Biochemist: The target is a NifU C-terminal domain-containing protein of the NIF FeS cluster assembly system: MEQMVDDITDMYRSQIRLQMNEEASRRLQEVIDPREDARVLALSLVQLVGGSDFEVGGEMIHPDLVPALMARLGEVRAALTSHEGSITVREARIDGSTIHLVVGLDGACVACGAAPGTLSGIQNDLLADSAIQTVQFDEGILEHFDGIVRDFMIEKSGVTFC

The starting binder is a nanobody: EVQLVESGGGLVQPGGSLRLSCAASGFLVSKLNMAWFRQAPGKEREFVAESIRGGSTDYGASVVGRFTMSRDDSKNTVYLQMNSLRAEDTAVYYCAAIKYDYFFDRTEYWGQGTLVTVSS

Co-folded model of the target and the binder:
């Protein structure tokens, strides 16, 4: 177990360093509007989810929901924007004062940027918000991992799928 | 400001039982992987149990079948129920919270430990 984790960490760290190079970080700073981030961060996630209808597809999702979630991301946001991708919300539900999310990635992120640490980073950053009780990823993302990494993601990483 | 505080250690006879508690603050136990480790004097720290967030619980070979780990989200606490204790179980028991960051580095938060002594 420890050796497999070390091997995965080394492989993934190399990929992340290439993606998170100084150029990618500078590009992120150029596209982020701090005032827009502040605006969407102030919105209630419960109300954004309540104003969305996930049964009819993404066009009925409140236009500020994804921006509000993206504004909560740390370093992983740079990786997503360097591939011109974002998270998607496949499902969400309200549970009192909190929400439960099922998220996906844009196709570009799935093909190139859906590395194990990207999923962990998204989940860690979103779960830091007390209004978000759970975050799961669409299990289709697992198709992009080889068997060893897939097994680790399912069994040990703490990233959850549905 | 992440804190883990273990309690429930003490002296117990062989064959006895003991329940350890780990109270967490600064995060919700439901949102991280939680684990127990132990360290006997002069030995390396040994894996005891790990509860994967949203997943299964794994046990070390030396304790499987005798120890049970559980969570109580309402009290933000994890437990280690230790049954059929043996002298070899004598150790300081540590609670840990574990996550993998964006760089896929393992981040570990540790408690200060609680002493369990199994002796006649």
């Amino acid at each position: 177990m420890e050796q497999m984790v070390d091997d995965i960490t080394d492989m993934y760290r190399s990929q992340i360093r290439l993606q998170m190079n100084e150029e990618a970080s500078r590009r992120l700073q150029e596209v982020i509007d701090p005032r827009e981030d502040a605006r969407v961060l102030a919105l209630s996630l419960v109300q954004l989810v309540g104003g969305s209808d996930f049964e009819v597809g993404g066009e009925m999702i409140h236009p500020d929901l994804v921006p509000a979630l993206m504004a909560r991301l740390g370093e992983v946001r740079a990786a997503l924007t360097s591939h011109e991708g974002s998270i998607t919300v496949r499902e969400a539900r309200i549970d009192g004062s909190t929400i439960h999310l099922v998220v996906g990635l844009d196709g570009a992120c799935v093909a190139c940027g859906a590395a194990p640490g990207t999923l962990s980073g998204i989940q860690n950053d979103l779960l830091a918000d007390s209004a978000i009780q759970t975050v799961q990823f669409d299990e289709g993302i697992l198709e992009h991992f080889d068997g060893i990494v897939r097994d680790f993601m399912i069994e040990k990483s703490g990233v959850t799928f549905c | 400001e992440v804190q883990l505080v273990e309690s429930g250690g003490g002296l117990v006879q062989p064959g006895g039982s003991l329940r350890l508690s780990c109270a967490a603050s600064g995060f919700l136990v439901s949102k991280l992987n939680m684990a127990w480790f132990r360290q006997a004097p002069g030995k390396e720290r040994e894996f005891v149990a790990e509860s994967i967030r949203g997943g299964s619980t794994d046990y070390g070979a030396s304790v499987v079948g005798r120890f049970t780990m559980s969570r109580d989200d309402s009290k933000n606490t994890v437990y280690l129920q230790m049954n059929s204790l043996r002298a070899e179980d004598t150790a300081v028991y540590y609670c840990a919270a574990i996550k993998y960051d964006y760089f896929f580095d393992r981040t570990e938060y540790w408690g200060q430990g609680t002493l369990v002594t199994v002796s006649s």

Where do they meet?

Structural biologist: Numbering each chain sequentially, the binder's CDR3 lies against target helices bearing R13, I16, M20, E75 and F152. CDR1 and CDR2 reach the target's Q123, L127 and K156 and neighbouring loops. Every structure and outcome here is computed; nothing is measured. Each mutant is compared with the template, the best design so far.

Biochemist: Suppose we introduce D58I+F104M. What happens to predicted binding?

Structural biologist: It probably weakens, so the template stays. D58 in CDR2 forms a salt bridge with target K156, and F104 in CDR3 rests on target T9, P116 and F152. The mutant gives up both charge and ring, and has no reliable pose.

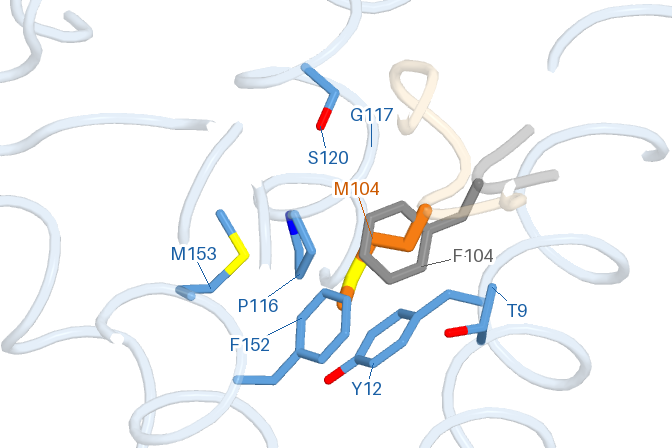
F104M near target T9, P116 and F152, with the old side chain gray, the new one orange and target residues blue. Throughout, dashed lines are the polar contacts of just the one model drawn; the discussion ignores those that don't recur across predictions.

Biochemist: Would Y102I+F103A+D105S be expected to raise or lower binding?

Structural biologist: Lower it sharply, most likely. These CDR3 swaps remove the rings flanking target I16 and the salt bridge to target R13. No convincing pose emerges, and their effects can't be separated.

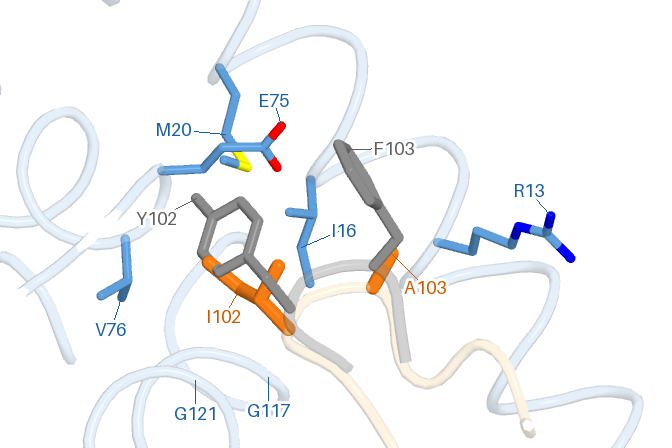
Y102I+F103A beside target R13, I16 and M20.

Biochemist: Is I52T+Y102F+F104Y predicted to be a poorer binder?

Structural biologist: Yes, far poorer in the prediction. I52 in CDR2 leans on target K156, and threonine offers less hydrocarbon there. Meanwhile one ring loses a hydroxyl and another gains one beside nonpolar target P116 and F152. With the pose uncertain, no single swap can be blamed.

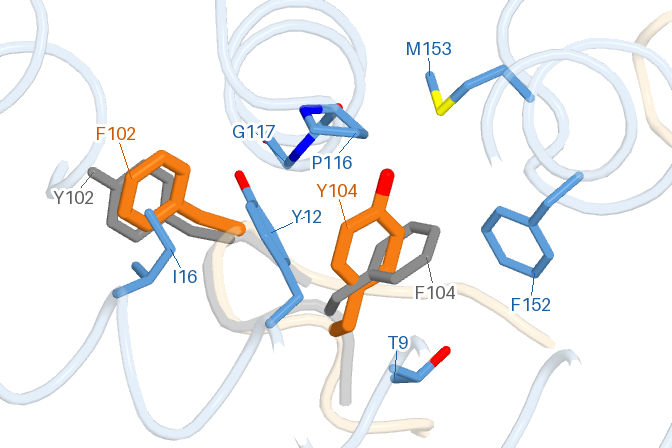
Y102F+F104Y near target I16, P116 and F152.

Biochemist: Is Y102I alone modelled as a weaker or stronger partner?

Structural biologist: Stronger, it appears, and it becomes the template. Isoleucine keeps tyrosine's contacts with target I16, M20, E75 and V76, but gives up A79 and T118. Binder N33 and F104 now reach target S157. Perhaps this largely nonpolar pocket suits a side chain without the hydroxyl.

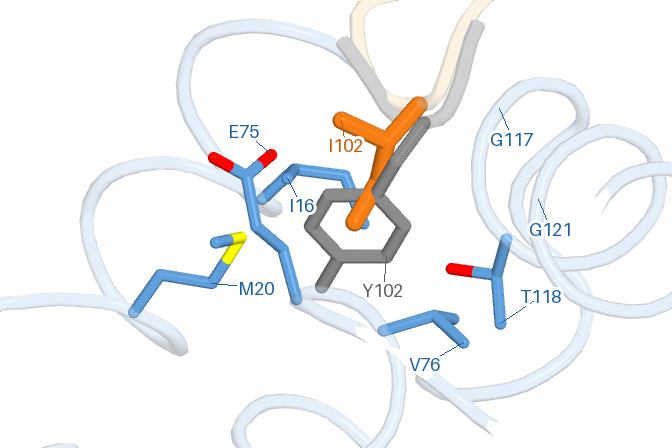
Y102I among target I16, M20, E75 and V76.

Biochemist: What if we introduce N33S?

Structural biologist: Little change is predicted, so the template stands. N33 in CDR1 hydrogen-bonds to the target backbone at K156 and S157, while the shorter serine only grazes G158. Those bonds seem dispensable.

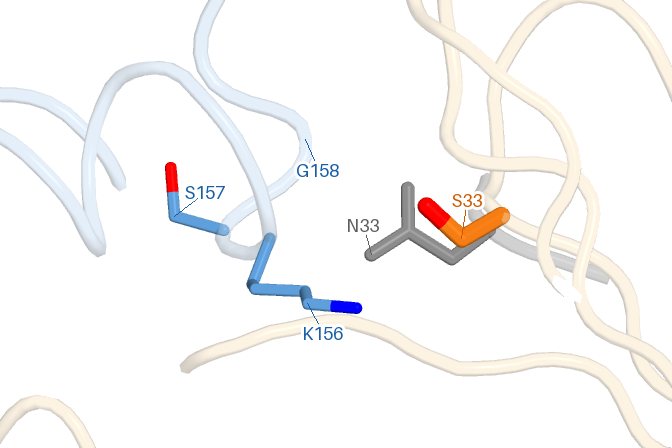
N33S beside target K156, S157 and G158.

Biochemist: Would Y100K be expected to raise or lower binding?

Structural biologist: Lower it greatly, most likely. Y100 in CDR3 lies against target F152 and S157, and its backbone bonds to N124. With lysine, the pose becomes unreliable. A flexible, charged chain presumably replaces the ring poorly, especially near target K156.

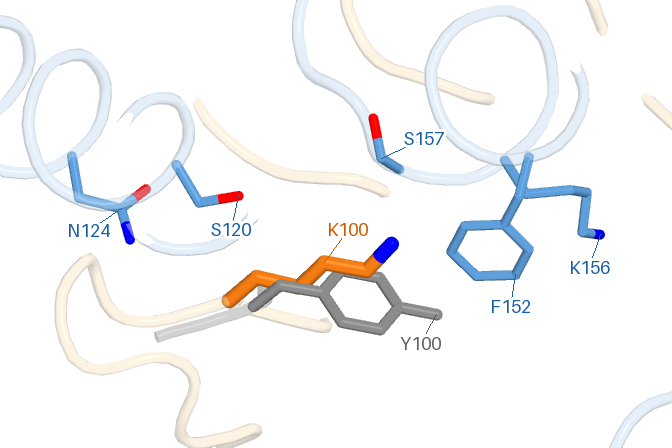
Y100K overlaid on the template's pose, near target N124, F152 and K156.

Biochemist: Is D58T expected to be a poorer binder?

Structural biologist: Yes, it is predicted to be poorer. Neutral threonine loses the salt bridge to target K156 and finds no lasting contact instead. This lone swap suggests that the charge pair matters.

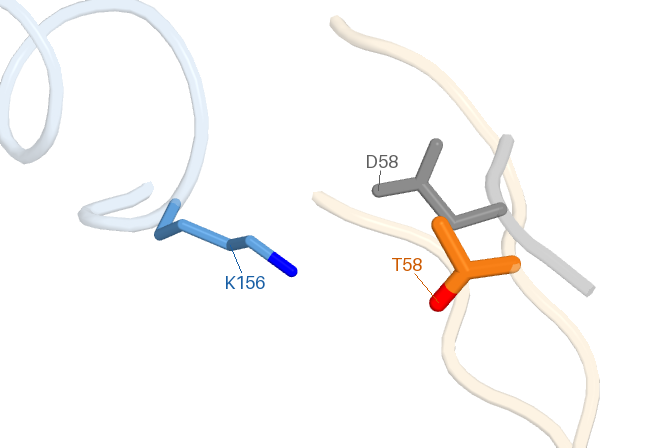
D58T near target K156.

Biochemist: Is I52S+R53P+I102L predicted to be weaker or stronger?

Structural biologist: Much weaker, it appears, with no dependable pose. R53 in CDR2 hydrogen-bonds to target Q123 and the G158 backbone, which proline cannot reproduce. Serine also trims the contact with target K156, and leucine reshapes the pocket filling. Any of these could contribute.

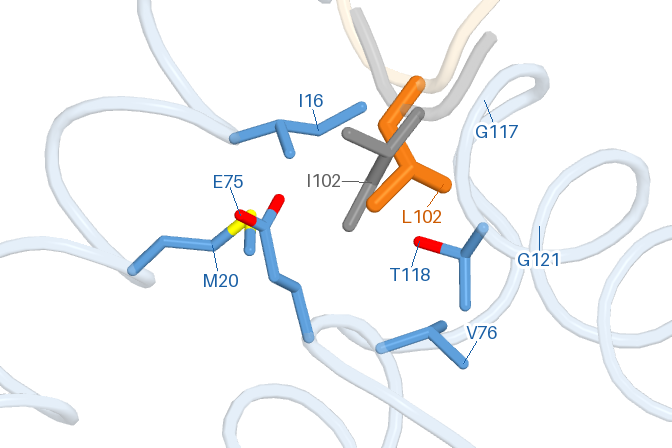
I102L among target I16, M20 and V76.

Biochemist: Suppose we introduce I102W?

Structural biologist: Predicted binding drops steeply. Isoleucine nestles between target I16, M20, E75 and V76, whereas the tryptophan mutant has no trustworthy placement. Its double ring may be too bulky.

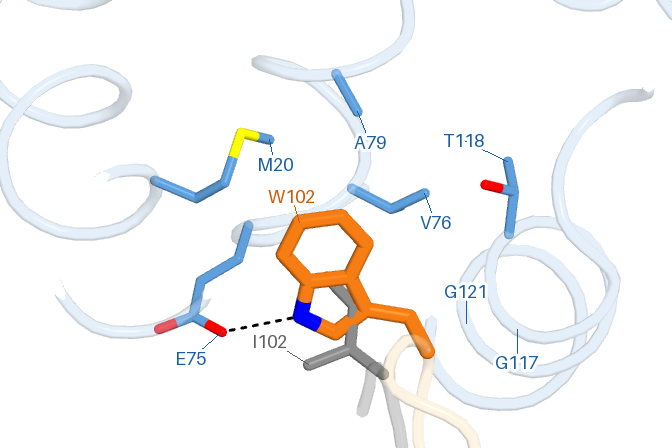
I102W near target M20, V76 and A79.

Biochemist: Is I102F+F103Y+D105E predicted to raise or lower binding?

Structural biologist: Raise it, most likely, making this the template. F102 regains target A79 and T118. Y103 keeps its contacts with target R13, I16 and R17, and its hydroxyl bonds to E75. The longer E105 shifts the salt bridge from target R13 to R17 while still touching R13. Binder N33 loses its bond to target S157. Each swap could help, but none is isolated.

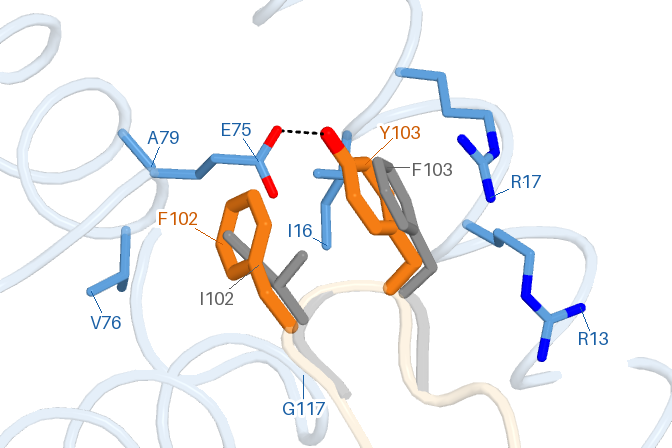
I102F+F103Y near target I16, R17, E75 and A79.

Biochemist: Is N33Q+Y103L modelled as a poorer binder?

Structural biologist: Yes, predicted to be far poorer, and its pose is unresolved. Leucine lacks both the ring lying on target I16 and R17 and the hydroxyl for E75. Glutamine lengthens a side chain that already reaches the target's K156 backbone. Either could be responsible.

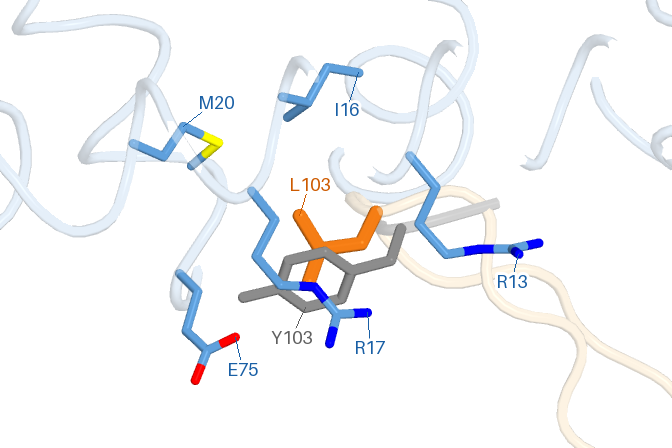
Y103L beside target I16, R17 and E75.

Biochemist: Is K99R expected to be weaker or stronger?

Structural biologist: Apparently neither, so it isn't kept. Both side chains are positive, and both merely brush target N124 from CDR3.

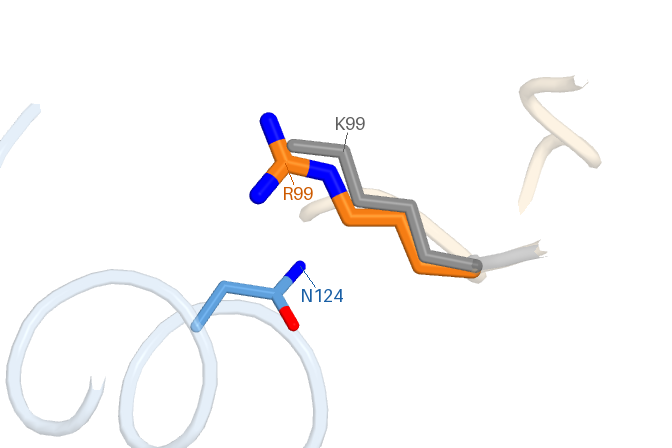
K99R near target N124.

Biochemist: What happens with Y100T+E105W?

Structural biologist: Binding is expected to weaken a great deal. Threonine removes the ring against target F152, and tryptophan removes the charge paired with target R17. No firm pose remains. This fits a need for Y100, without proving it.

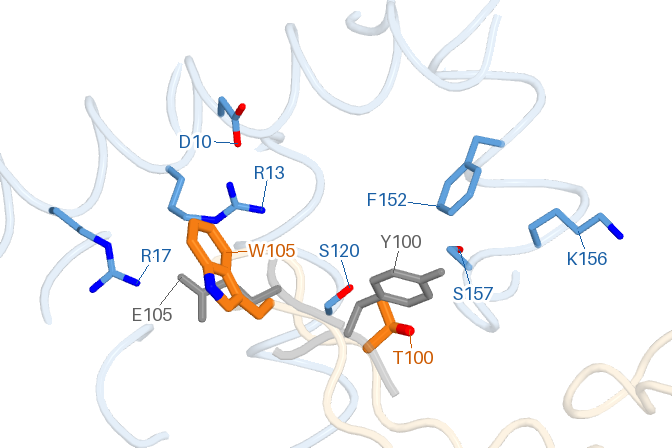
Y100T+E105W overlaid on the template's pose, near target R13, R17 and F152.

Biochemist: Would G54H+D101A+Y103H be expected to raise or lower binding?

Structural biologist: Lower it severely, most likely. G54 in CDR2 only skims target T160, and D101 in CDR3 skims target G117, S120 and N124, though both might shape their loops. Histidine at 103 may not reach target E75. Without a credible pose, the cause stays open.

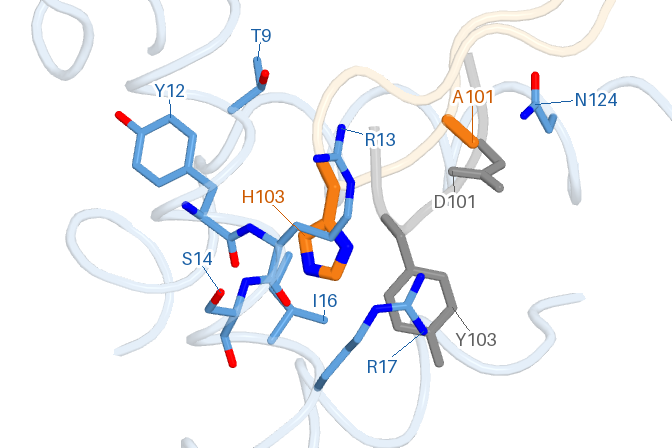
D101A+Y103H overlaid on the template's pose, near target R13, I16 and N124.

Biochemist: Is N33S+K99R expected to be a poorer binder?

Structural biologist: No, it is predicted to be better, and becomes the template. S33 trades the bond to the target's K156 backbone for a glancing touch on G158, and R99 still just brushes target N124. Each swap alone was neutral, N33S on an earlier template. The contacts don't explain the gain.

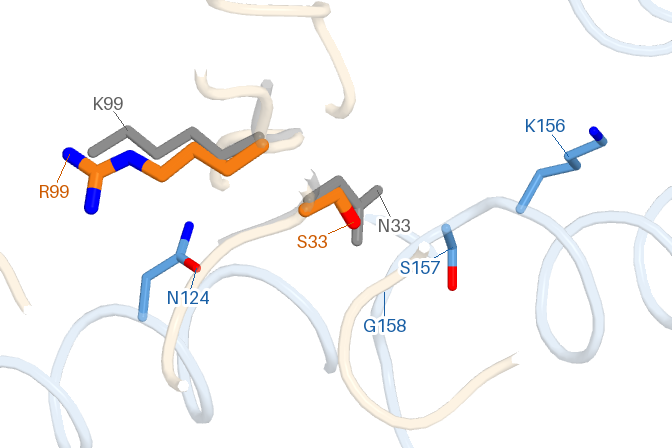
N33S+K99R near target N124, K156 and G158.

Biochemist: Is R53P+D58Y+E105L modelled as weaker or stronger?

Structural biologist: Far weaker, it appears. It removes the side chains that hydrogen-bond to target Q123 and G158 and form salt bridges with K156 and R17. The pose is no longer well defined, plausibly because so many polar anchors go together.

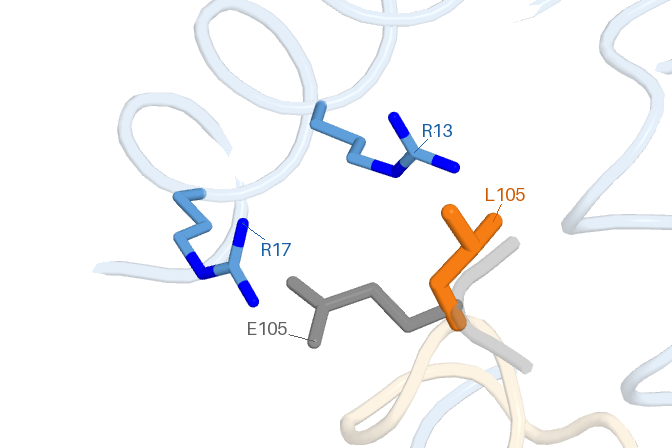
E105L overlaid on the template's pose, beside target R13 and R17.

Biochemist: Suppose we introduce I52S+F102I?

Structural biologist: Predicted binding falls a long way, and no clear pose is found. Serine shortens the side chain against target K156, and isoleucine withdraws the ring reaching target A79 and T118. Isoleucine served well at 102 earlier, so I52S is the likelier cause, though its context has changed.

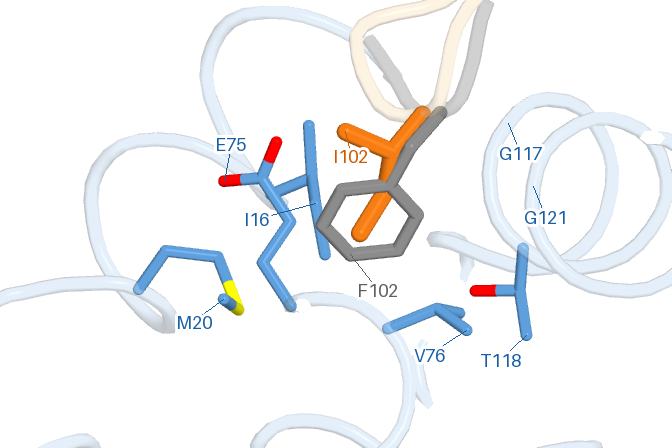
F102I among target I16, M20, V76 and T118.

Biochemist: Which design comes out best?

Structural biologist: The one carrying N33S+K99R+Y102F+F103Y+D105E. It is predicted to bind far better than the start, with moderate confidence in its interface. Its sequence is: EVQLVESGGGLVQPGGSLRLSCAASGFLVSKLSMAWFRQAPGKEREFVAESIRGGSTDYGASVVGRFTMSRDDSKNTVYLQMNSLRAEDTAVYYCAAIRYDFYFERTEYWGQGTLVTVSS

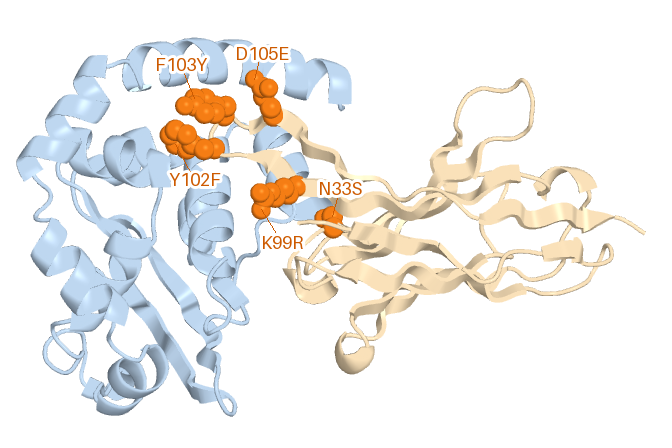
The final complex, with the target pale blue, the binder pale orange and the side chains changed from the start as orange spheres.

Biochemist: So what does this target want?

Structural biologist: The predictions favor a largely aromatic CDR3 with polar anchors around it. Binder position 102 suits a medium-sized nonpolar side chain, phenylalanine or isoleucine, against target I16, M20 and V76. Y100 and F104 flank target F152, while Y103 offers a ring to I16 and a hydroxyl to E75.

Around these, they favor acids at 58 and 105, facing target K156 and R17. The best design also retains I52 against target K156, R53 bonding to Q123 and G158, and K31, never varied, bonding to the backbone at L127, D129 and I132. Positions 33 and 99 tolerate serine and arginine.

The clearest things to avoid are tryptophan at 102, lysine at 100 and losing the charge at 58. Shrinking I52, putting proline at 53, replacing F104 and removing the ring at 103 or the acid at 105 also look unfavorable, but that evidence comes only from combined swaps.